# Side-chain swaps in a minibinder for a flatworm fibrinogen-like domain

How can a small protein hold on to a surface that mixes a strand's exposed backbone, hydrophobic side chains and charged loops? Each needs a different partner, and covering a polar group costs it the water it was bonded to. That is the problem this site on a fibrinogen C-terminal domain-containing protein from Macrostomum lignano poses for a 65-residue minibinder.

Target: MHQLTTGQPGSRTLRIELTLWNATVFWAELRSFRVGPEADKYRIDWTGYSGNLDDSMYIHRSKPFSTRDVNNCACGDGANCATRYIGAWWFGCCHNAHLNGQYFNYSADTFRSLDASGIVWYNPFGFSYSMMEAEMLLLPPV

Starting binder: GEATFVFAPYNSDSRDPQVFRLAPGATLRLKTRRLSPRSVRYTMTVERDGETRTETVVVEAPDDQ

A model of the two together, with the target as the first chain:
């Protein structure tokens, strides 16, 4: 059986490219990626993962979109992840990946050591490494 | 089918995220890049059949936290 990485016919892939401060580019692809309607709080889902990155999007699967004004994070303590980590995103509680996080200069050592609010891909880079550049491409259907 | 994507740039009015509706042959590219210590550029590009429409939003970050 041939296993296709693009998912079902008519579906789209979300391609993520992360550029590190040494200019190295890593990538991930979420096959059969979709965003639900507003009534479902723009919840995301996909069926397959590939890339030269470990899967830091796993906990974000089936999660709704939160903003500073609209808290869909479902944290037990009522915390709004978008306020805490400064950027709208599909948070669980809260994230292992955050591509709309706060942009940090790599040379700002003190600030980079304190939290996970940057442009983050936890596995393998940890919460303290913020990317130089992030790109999301919603590709045409196959 | 038409696809949906949503995004809200840093410091935008967050209640109404920007919603993209993509025709079947279109690609959406969203790129985040630092322009200066205090400003971030978001480039949102829709490409279809070799044609490209690009919107760029520059947002100034608040003071360092």
């Amino acid at each position: 059986m041939h296993q296709l990485t693009t998912g079902q016919p008519g579906s789209r892939t979300l391609r993520i490219e992360l550029t590190l401060w040494n200019a190295t580019v890593f990538w991930a692809e979420l096959r059969s990626f979709r965003v639900g309607p507003e009534a479902d709080k723009y919840r995301i889902d996909w069926t397959g993962y590939s890339g030269n990155l470990d899967d830091s999007m796993y906990i974000h699967r089936s999660k709704p979109f939160s903003t500073r004004d609209v808290n869909n994070c479902a944290c037990g303590d009522g915390a709004n992840c978008a306020t805490r980590y400064i950027g709208a995103w599909w948070f669980g509680c809260c994230h292992n990946a955050h591509l709309n996080g706060q942009y940090f200069n790599y040379s700002a050592d003190t600030f980079r050591s304190l939290d996970a609010s940057g442009i983050v891909w936890y596995n393998p880079f940890g919460f303290s490494y913020s990317m130089m550049e992030a790109e999301m491409l919603l590709l045409p259907p196959v | 089918g038409e696809a949906t994507f949503v995004f809200a740039p840093y410091n935008s009015d967050s209640r109404d995220p920007q919603v993209f509706r993509l025709a079947p042959g279109a690609t959406l590219r969203l790129k985040t890049r630092r322009l200066s210590p205090r400003s971030v550029r978001y480039t949102m590009t829709v490409e279809r059949d070799g044609e490209t429409r690009t919107e760029t939003v520059v947002v100034e970050a608040p003071d360092d936290q």

All structures and binding outcomes here come from computation, and none was measured. Every swap is in the binder, and each mutant is compared with the parent sequence, the best design up to that point.

## Gly1→Gln/Asn11→Gly

What happens when the N-terminus gains a side chain and a loop loses one?

Prediction: The pair is expected to enhance affinity. Gly1 has no steady contact, whereas Gln1 rests against target Pro9 and Gly10. Position 11 trades a glancing touch on target Arg68 for one on Gln102. Binder Thr4, Thr32 and Arg33 also gain packing, though neither swap can be credited alone. This mutant becomes the parent sequence.

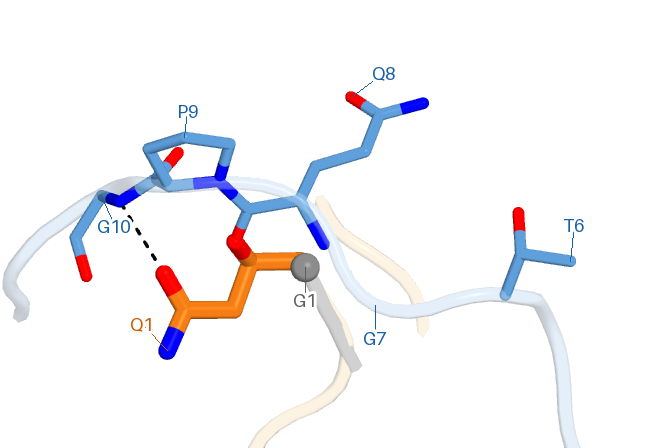
Gly1→Gln beside target Pro9 and Gly10, with the old side chain gray, the new one orange and target residues blue. Dashes in these pictures mark polar contacts in a single prediction; the text follows the consensus of the predictions, so the two can differ.

## Leu28→Ser/Arg34→Asn/Tyr42→Lys/Gln65→Val

How does the binder respond to three strand swaps and one at its C-terminus?

Prediction: Together they are expected to hurt badly, and no reliable bound arrangement emerges. In the parent sequence, Leu28 and Arg34 pair their backbones with target Leu138 and Met132, Arg34 lies against target Trp21 and Ile119, and binder Tyr42 hydrogen-bonds to target Asn100 and Gln102. Gln65 has no lasting partner. Disturbing several interface positions at once may be the cause.

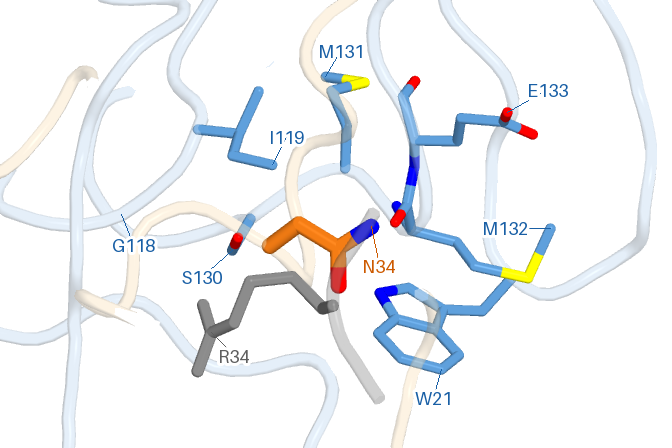
Arg34→Asn near target Trp21, Ile119 and Met132.

## Gly11→Asn/Ser12→Gly

What if the loop's glycine moves along by one position?

Prediction: The change is predicted to be strongly deleterious. Asn11 loses a faint contact with target Gln102, while Gly12, like the serine before it, only skims target Arg68. The packing recently gained by binder Thr4, Thr32 and Arg33 disappears. Glycine permits unusual backbone angles, so its placement may matter to the loop's shape.

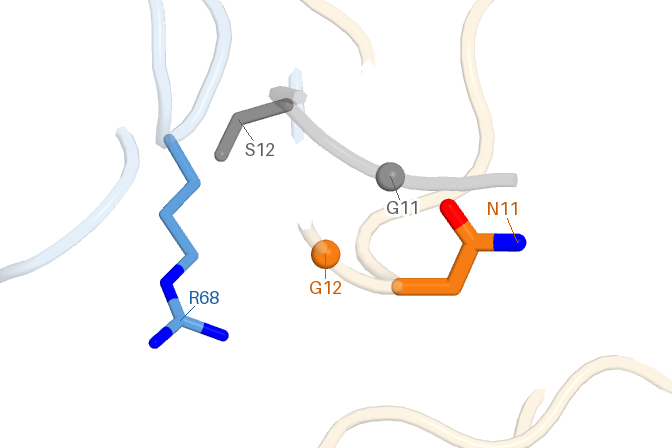
Gly11→Asn/Ser12→Gly near target Arg68.

## Phe5→Ser

What does a small polar residue do in place of a ring on the first strand?

Prediction: Serine is expected to reduce affinity sharply. Phe5 nestles among target Phe33, Trp90, Met136 and Leu138. Ser5 reaches none of them, the binder shifts, and its neighbors Ala3, Thr4 and Val6 lose contacts too. The ring probably anchors this strand by burying hydrophobic surface, which a small hydroxyl side chain cannot do.

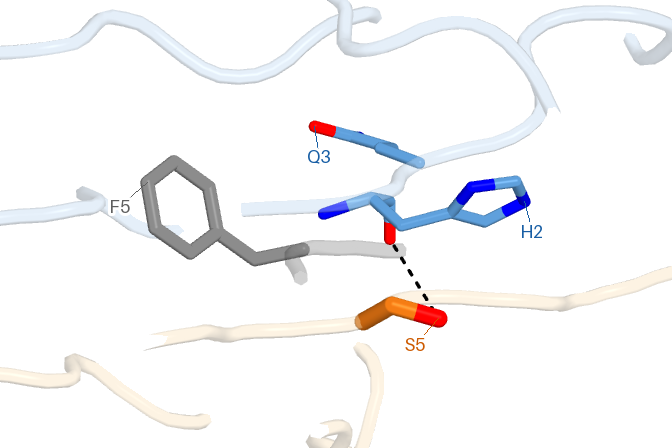
Phe5→Ser with target His2 and Gln3.

## Tyr42→His

How does a smaller ring fare on the fourth strand?

Prediction: Histidine is expected to help. Binder Tyr42 hydrogen-bonds to target Asn100 and Gln102, yet His42 merely brushes Asn100, so the local contacts do not explain the gain. Elsewhere, binder Ser12 and Ser14 pick up contacts with target Arg68 and Thr67, while Ala8 loses its bond to target Asn100. His42 is carried forward.

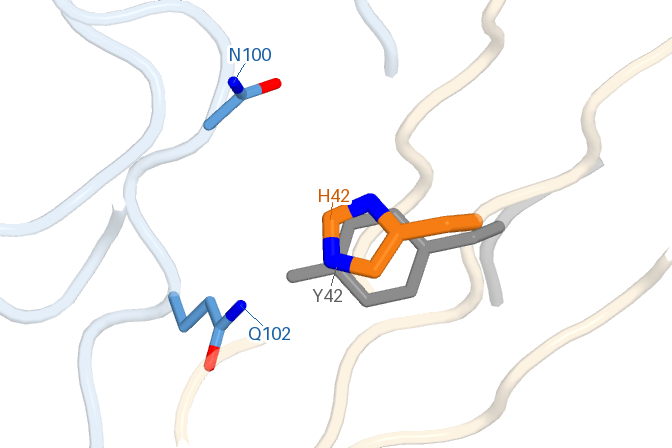
Tyr42→His beside target Asn100 and Gln102.

## Ser14→His

What follows from putting a ring at this loop position?

Prediction: The swap is predicted to be neutral. Ser14 hydrogen-bonds to target Thr67 and Asp69, whereas His14 just grazes Asp69. Binder Ala8 regains its bond to target Asn100, which may compensate. Exposed hydrogen bonds often add little, since water can replace them. Ser14 stays.

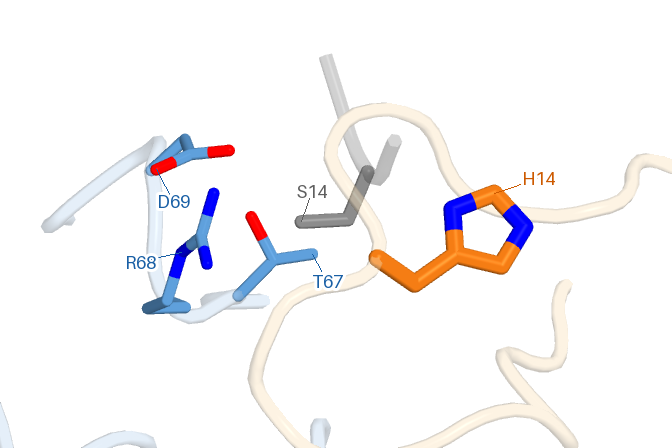
Ser14→His near target Thr67, Arg68 and Asp69.

## Ala23→Lys/Arg29→Lys/Arg33→Val/His42→Asn

What comes of four swaps, two of them at arginines on the third strand?

Prediction: A large loss of affinity is expected. Arg29 and Arg33 form salt bridges with target Glu135 and Glu133. Lys29 lies against target Leu137 instead, and Val33 touches Glu133 with no charge to offer. Lys23 keeps the backbone bond to target Arg12, while Asn42 loses the light touch on target Asn100. The lost bridges are a plausible cause, though no swap is isolated.

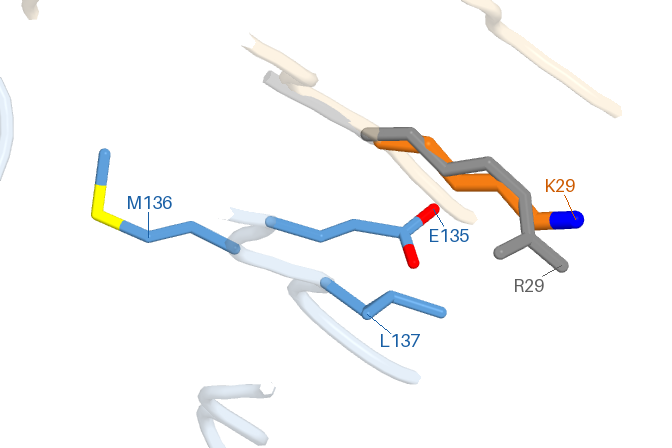
Arg29→Lys beside target Glu135 and Leu137.

## Gln1→Phe/Asp13→Glu

What is the effect of an aromatic N-terminus and a longer acid in the loop?

Prediction: This mutant is expected to hurt binding. Gln1 has no steady partner in the current parent sequence, and Phe1 hardly reaches target Leu4 and Gly7. Glu13 escapes the like-charge encounter between Asp13 and target Asp69, but finds nothing else. Binder Tyr10 and Ser12 let go of target Arg68. Leaving a greasy ring largely exposed may contribute.

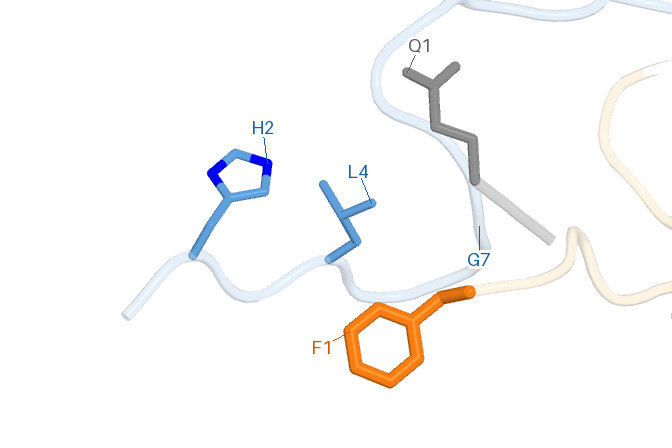
Gln1→Phe near target His2, Leu4 and Gly7.

## Asp13→Lys

What does reversing this loop charge do?

Prediction: Affinity is expected to stay about the same. Lysine removes the repulsion with target Asp69, but only skims that residue and target Arg68, forming no salt bridge. With both an acid and a base nearby, the site may have little preference for either charge. Asp13 is retained.

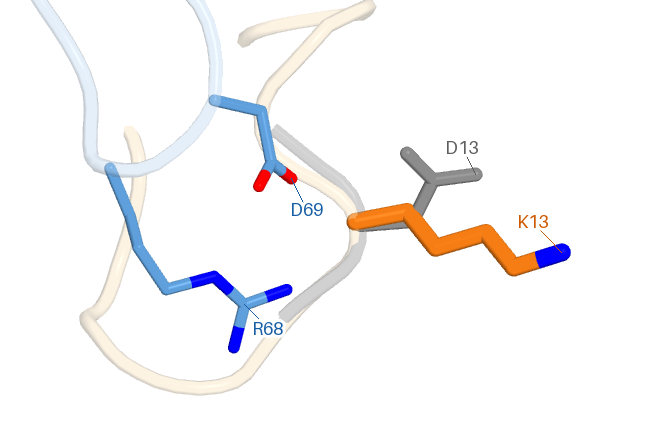
Asp13→Lys near target Arg68 and Asp69.

## Pro37→Gly

How does flexibility just beyond the third strand affect binding?

Prediction: Glycine is predicted to be highly deleterious. Pro37 makes a backbone hydrogen bond with target Asn105. Gly37 scarcely meets that residue, and the binder changes position. Proline restricts the backbone, so in this parent sequence it may hold the loop in a shape that suits the target.

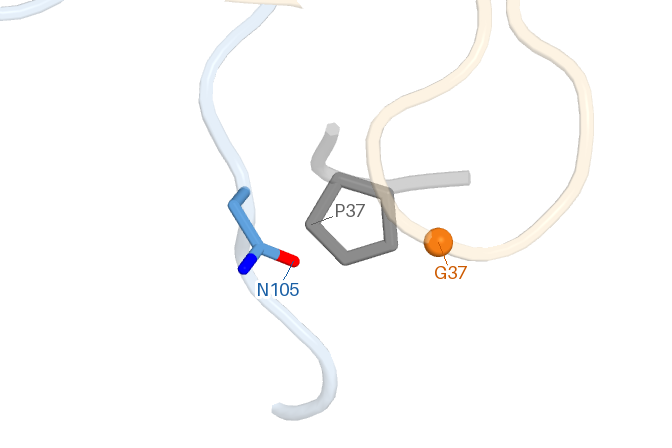
Pro37→Gly beside target Asn105.

## Gln1→Ala/Leu28→Gln

What if the N-terminal side chain shrinks and a strand leucine turns polar?

Prediction: The two swaps are expected to reduce affinity greatly. Ala1 adds only a faint touch on target Arg12, and Gln28 keeps the backbone bond to target Leu138, so these contacts explain little. Leucine may support the hydrophobic packing behind the paired strand, an idea consistent with the earlier Ser28 mutant but not tested separately.

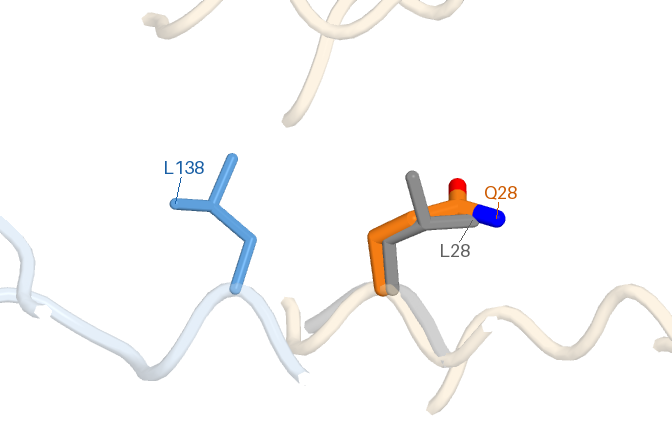
Leu28→Gln beside target Leu138.

## Pro24→Trp

How does a large ring behave in the loop before the third strand?

Prediction: It is expected neither to help nor to hurt. Pro24 lightly touches target Arg12, whereas Trp24 settles against target Pro141. Meanwhile, binder Ser12 and Ser14 lose bonds to target Arg68 and Thr67. The added packing may be too peripheral to matter, and Pro24 remains.

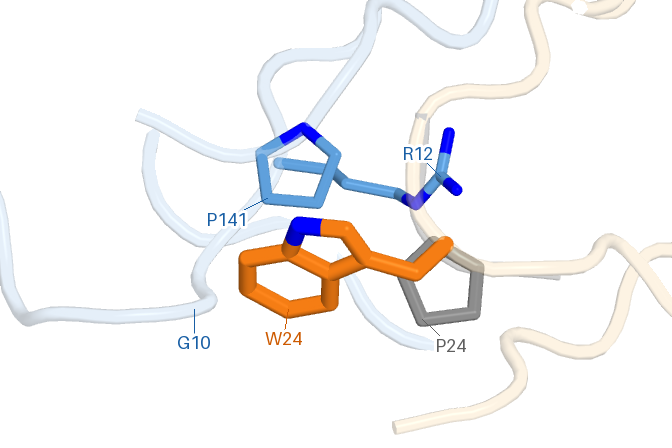
Pro24→Trp near target Gly10, Arg12 and Pro141.

## Ala8→Phe/Pro37→Gln

What results from enlarging a loop alanine while replacing Pro37?

Prediction: The combination is predicted to be severely deleterious, with no dependable placement on the target. Ala8 sits just within reach of target Phe65, Thr67 and Ala88, where a ring may not fit. Gln37 also removes the proline that bonds to target Asn105. Since glycine there is predicted to be costly by itself, Phe8 need not be responsible.

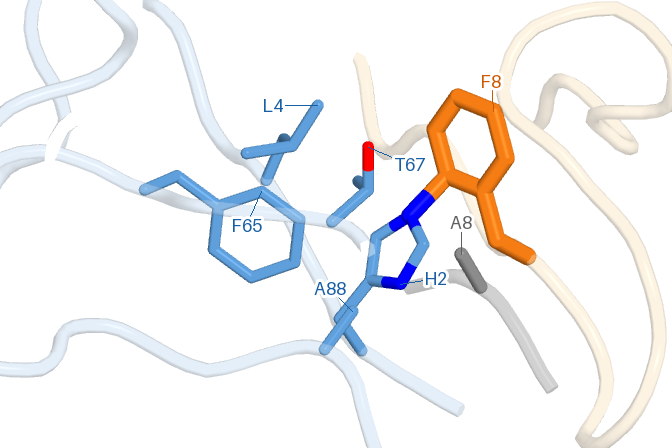
Ala8→Phe near target Phe65, Thr67 and Ala88.

## Ala23→Trp

What does extra bulk do at this loop alanine?

Prediction: Tryptophan is predicted to be neutral. Both residues hydrogen-bond to target Arg12 through the backbone, and the ring finds no partner of its own. A backbone interaction can persist through a big side-chain change, provided there is room. The parent sequence keeps Ala23.

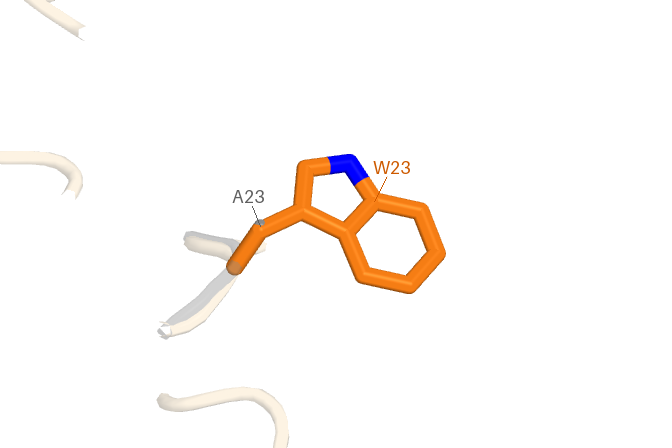
Ala23→Trp, with no target residue near enough to be drawn.

## Glu60→Lys

How does a charge reversal on the fifth strand play out?

Prediction: No real change in affinity is expected. Glu60 makes only glancing contact with target Phe104, and Lys60 has no steady partner. The position probably faces mostly water, which accommodates either charge. The swap is not kept.

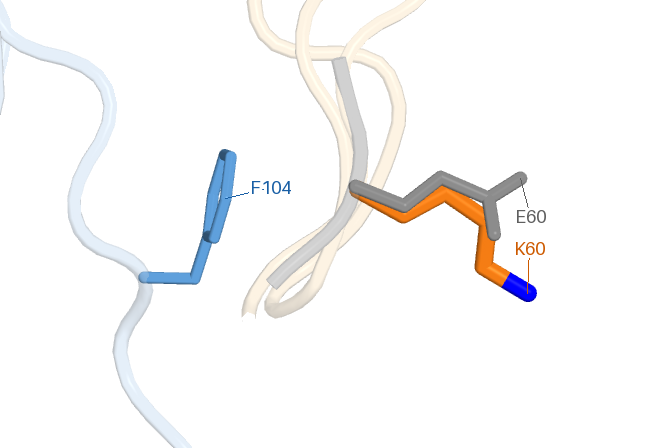
Glu60→Lys near target Phe104.

## Thr32→Trp

What happens with tryptophan on the strand that pairs with the target?

Prediction: It is expected to hurt considerably. Thr32 rests on target Ile119 and pairs its backbone with target Ala134. Trp32 keeps that bond and presses against target Leu99, Asn100, Ala134 and Met136, while binder Phe5 loses Met136. The ring likely crowds an already fitted interface, so touching more residues need not mean a better fit.

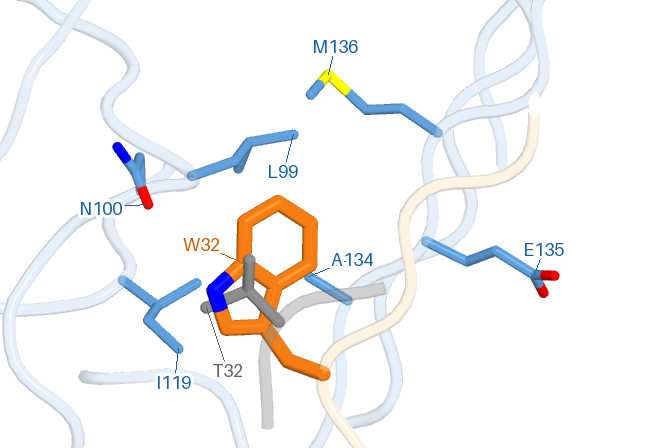
Thr32→Trp among target Leu99, Asn100, Ile119, Ala134 and Met136.

## Pro17→Leu/Arg34→Gln/Ser36→Thr/Arg48→His

What is the effect of changing a loop proline, a strand serine and two arginines?

Prediction: The set is predicted to be beneficial. Leu17 packs against target Phe65, which proline only brushed. Gln34 gives up a hydrogen bond to target Thr110 but keeps its backbone pairing with target Met132, now packing on that residue as well as Trp21, Tyr103 and Ile119. Thr36 newly grazes target Tyr103, and position 48 stays out of contact. Better hydrophobic packing may explain the shared gain. All four swaps enter the parent sequence.

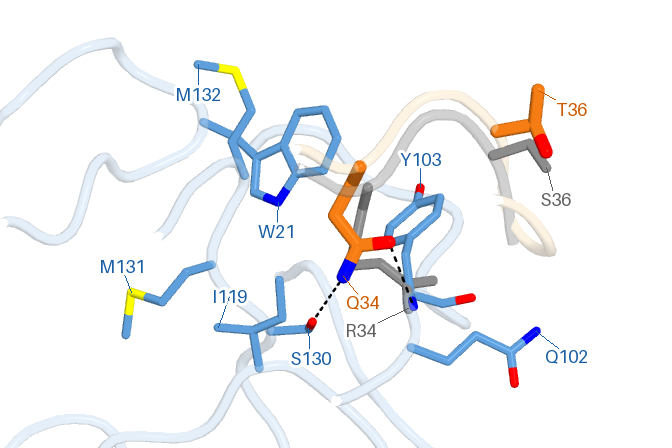
Arg34→Gln and Ser36→Thr near target Trp21, Tyr103, Ile119 and Met132.

## Pro37→Gly

How does this swap behave in the updated parent sequence?

Prediction: This time it is predicted to be neutral. Pro37 now rests on target Tyr103 rather than bonding to Asn105. Gly37 loses that packing, while binder Val40 gains contact with target Gln102. The proline's value apparently depends on its surroundings, perhaps on the neighboring swaps at 34 and 36. Pro37 stays.

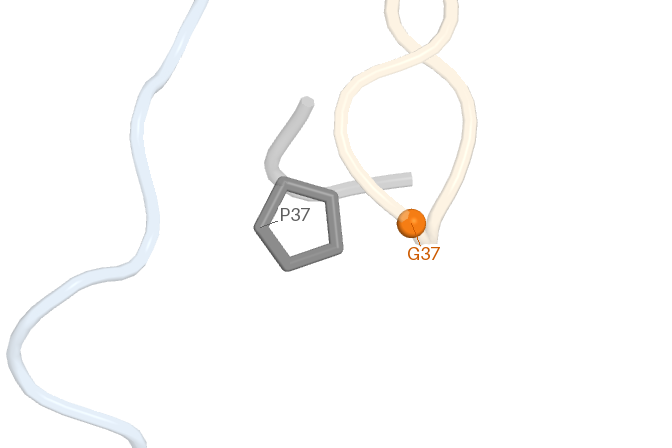
Pro37→Gly, with no target residue close enough to show.

## Phe5→Tyr/Pro24→Glu/Leu28→Ile/Gln34→His

What do three strand swaps and a new loop acid do together?

Prediction: They are expected to reduce affinity. Tyr5 keeps target Phe33 and Trp90 but loses Met136 and Leu138, and Glu24 loses the backbone bond to target Arg12. Ile28 and His34 preserve strand pairing, with His34 adding a hydrogen bond to target Ser130. A hydroxyl may suit the hydrophobic site around position 5 poorly, as serine also suggests, but the other swaps could contribute.

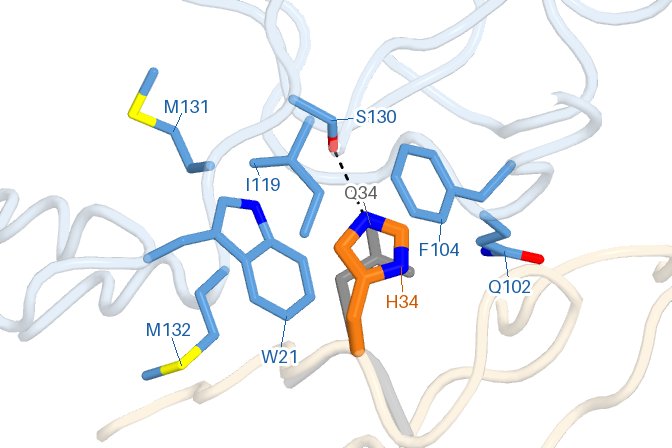
Gln34→His near target Trp21, Phe104, Ser130 and Met132.

## The resulting design

The best design carries Gly1→Gln/Asn11→Gly/Pro17→Leu/Arg34→Gln/Ser36→Thr/Tyr42→His/Arg48→His. It is predicted to bind far better than the starting binder, with a confidently modelled interface.

Final binder: QEATFVFAPYGSDSRDLQVFRLAPGATLRLKTRQLTPRSVRHTMTVEHDGETRTETVVVEAPDDQ

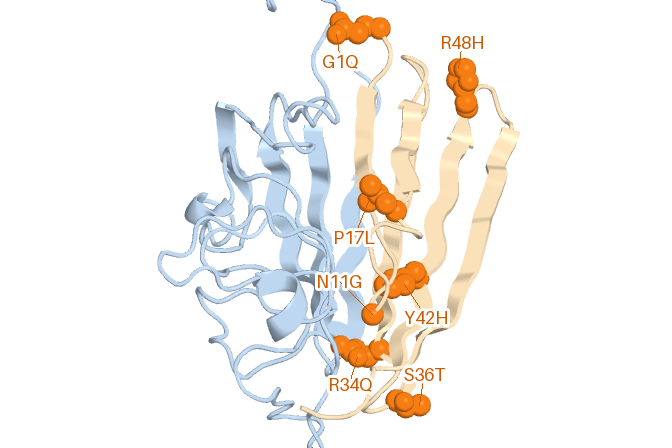
The whole final complex, with the target pale blue, the binder pale orange and side chains that differ from the start as orange spheres.

## What does this target want from a binder?

The predictions favor a binder strand whose positions 28, 30, 32 and 34 pair backbones with target Leu138, Met136, Ala134 and Met132. Along it, they favor a compact residue at 32 and, less certainly, leucine at 28, arginines at 29 and 33 facing target Glu135 and Glu133, and glutamine at 34 reaching target Trp21 and Ile119.

They also favor a hydrophobic anchor: binder Phe5 among target Phe33, Trp90, Met136 and Leu138, supported by binder Val6 and Leu17 against target Phe65. Histidine is preferred to tyrosine at binder position 42. Gly11 belongs to a favorable pair of swaps, and Pro37 matters in some surroundings. Binder positions 13, 14, 23, 24 and 60 each tolerate the single swap tried, with no predicted gain.

The predictions argue against a small polar residue at 5, great bulk at 32 and, more tentatively, a polar residue at 28 or losing both salt bridges.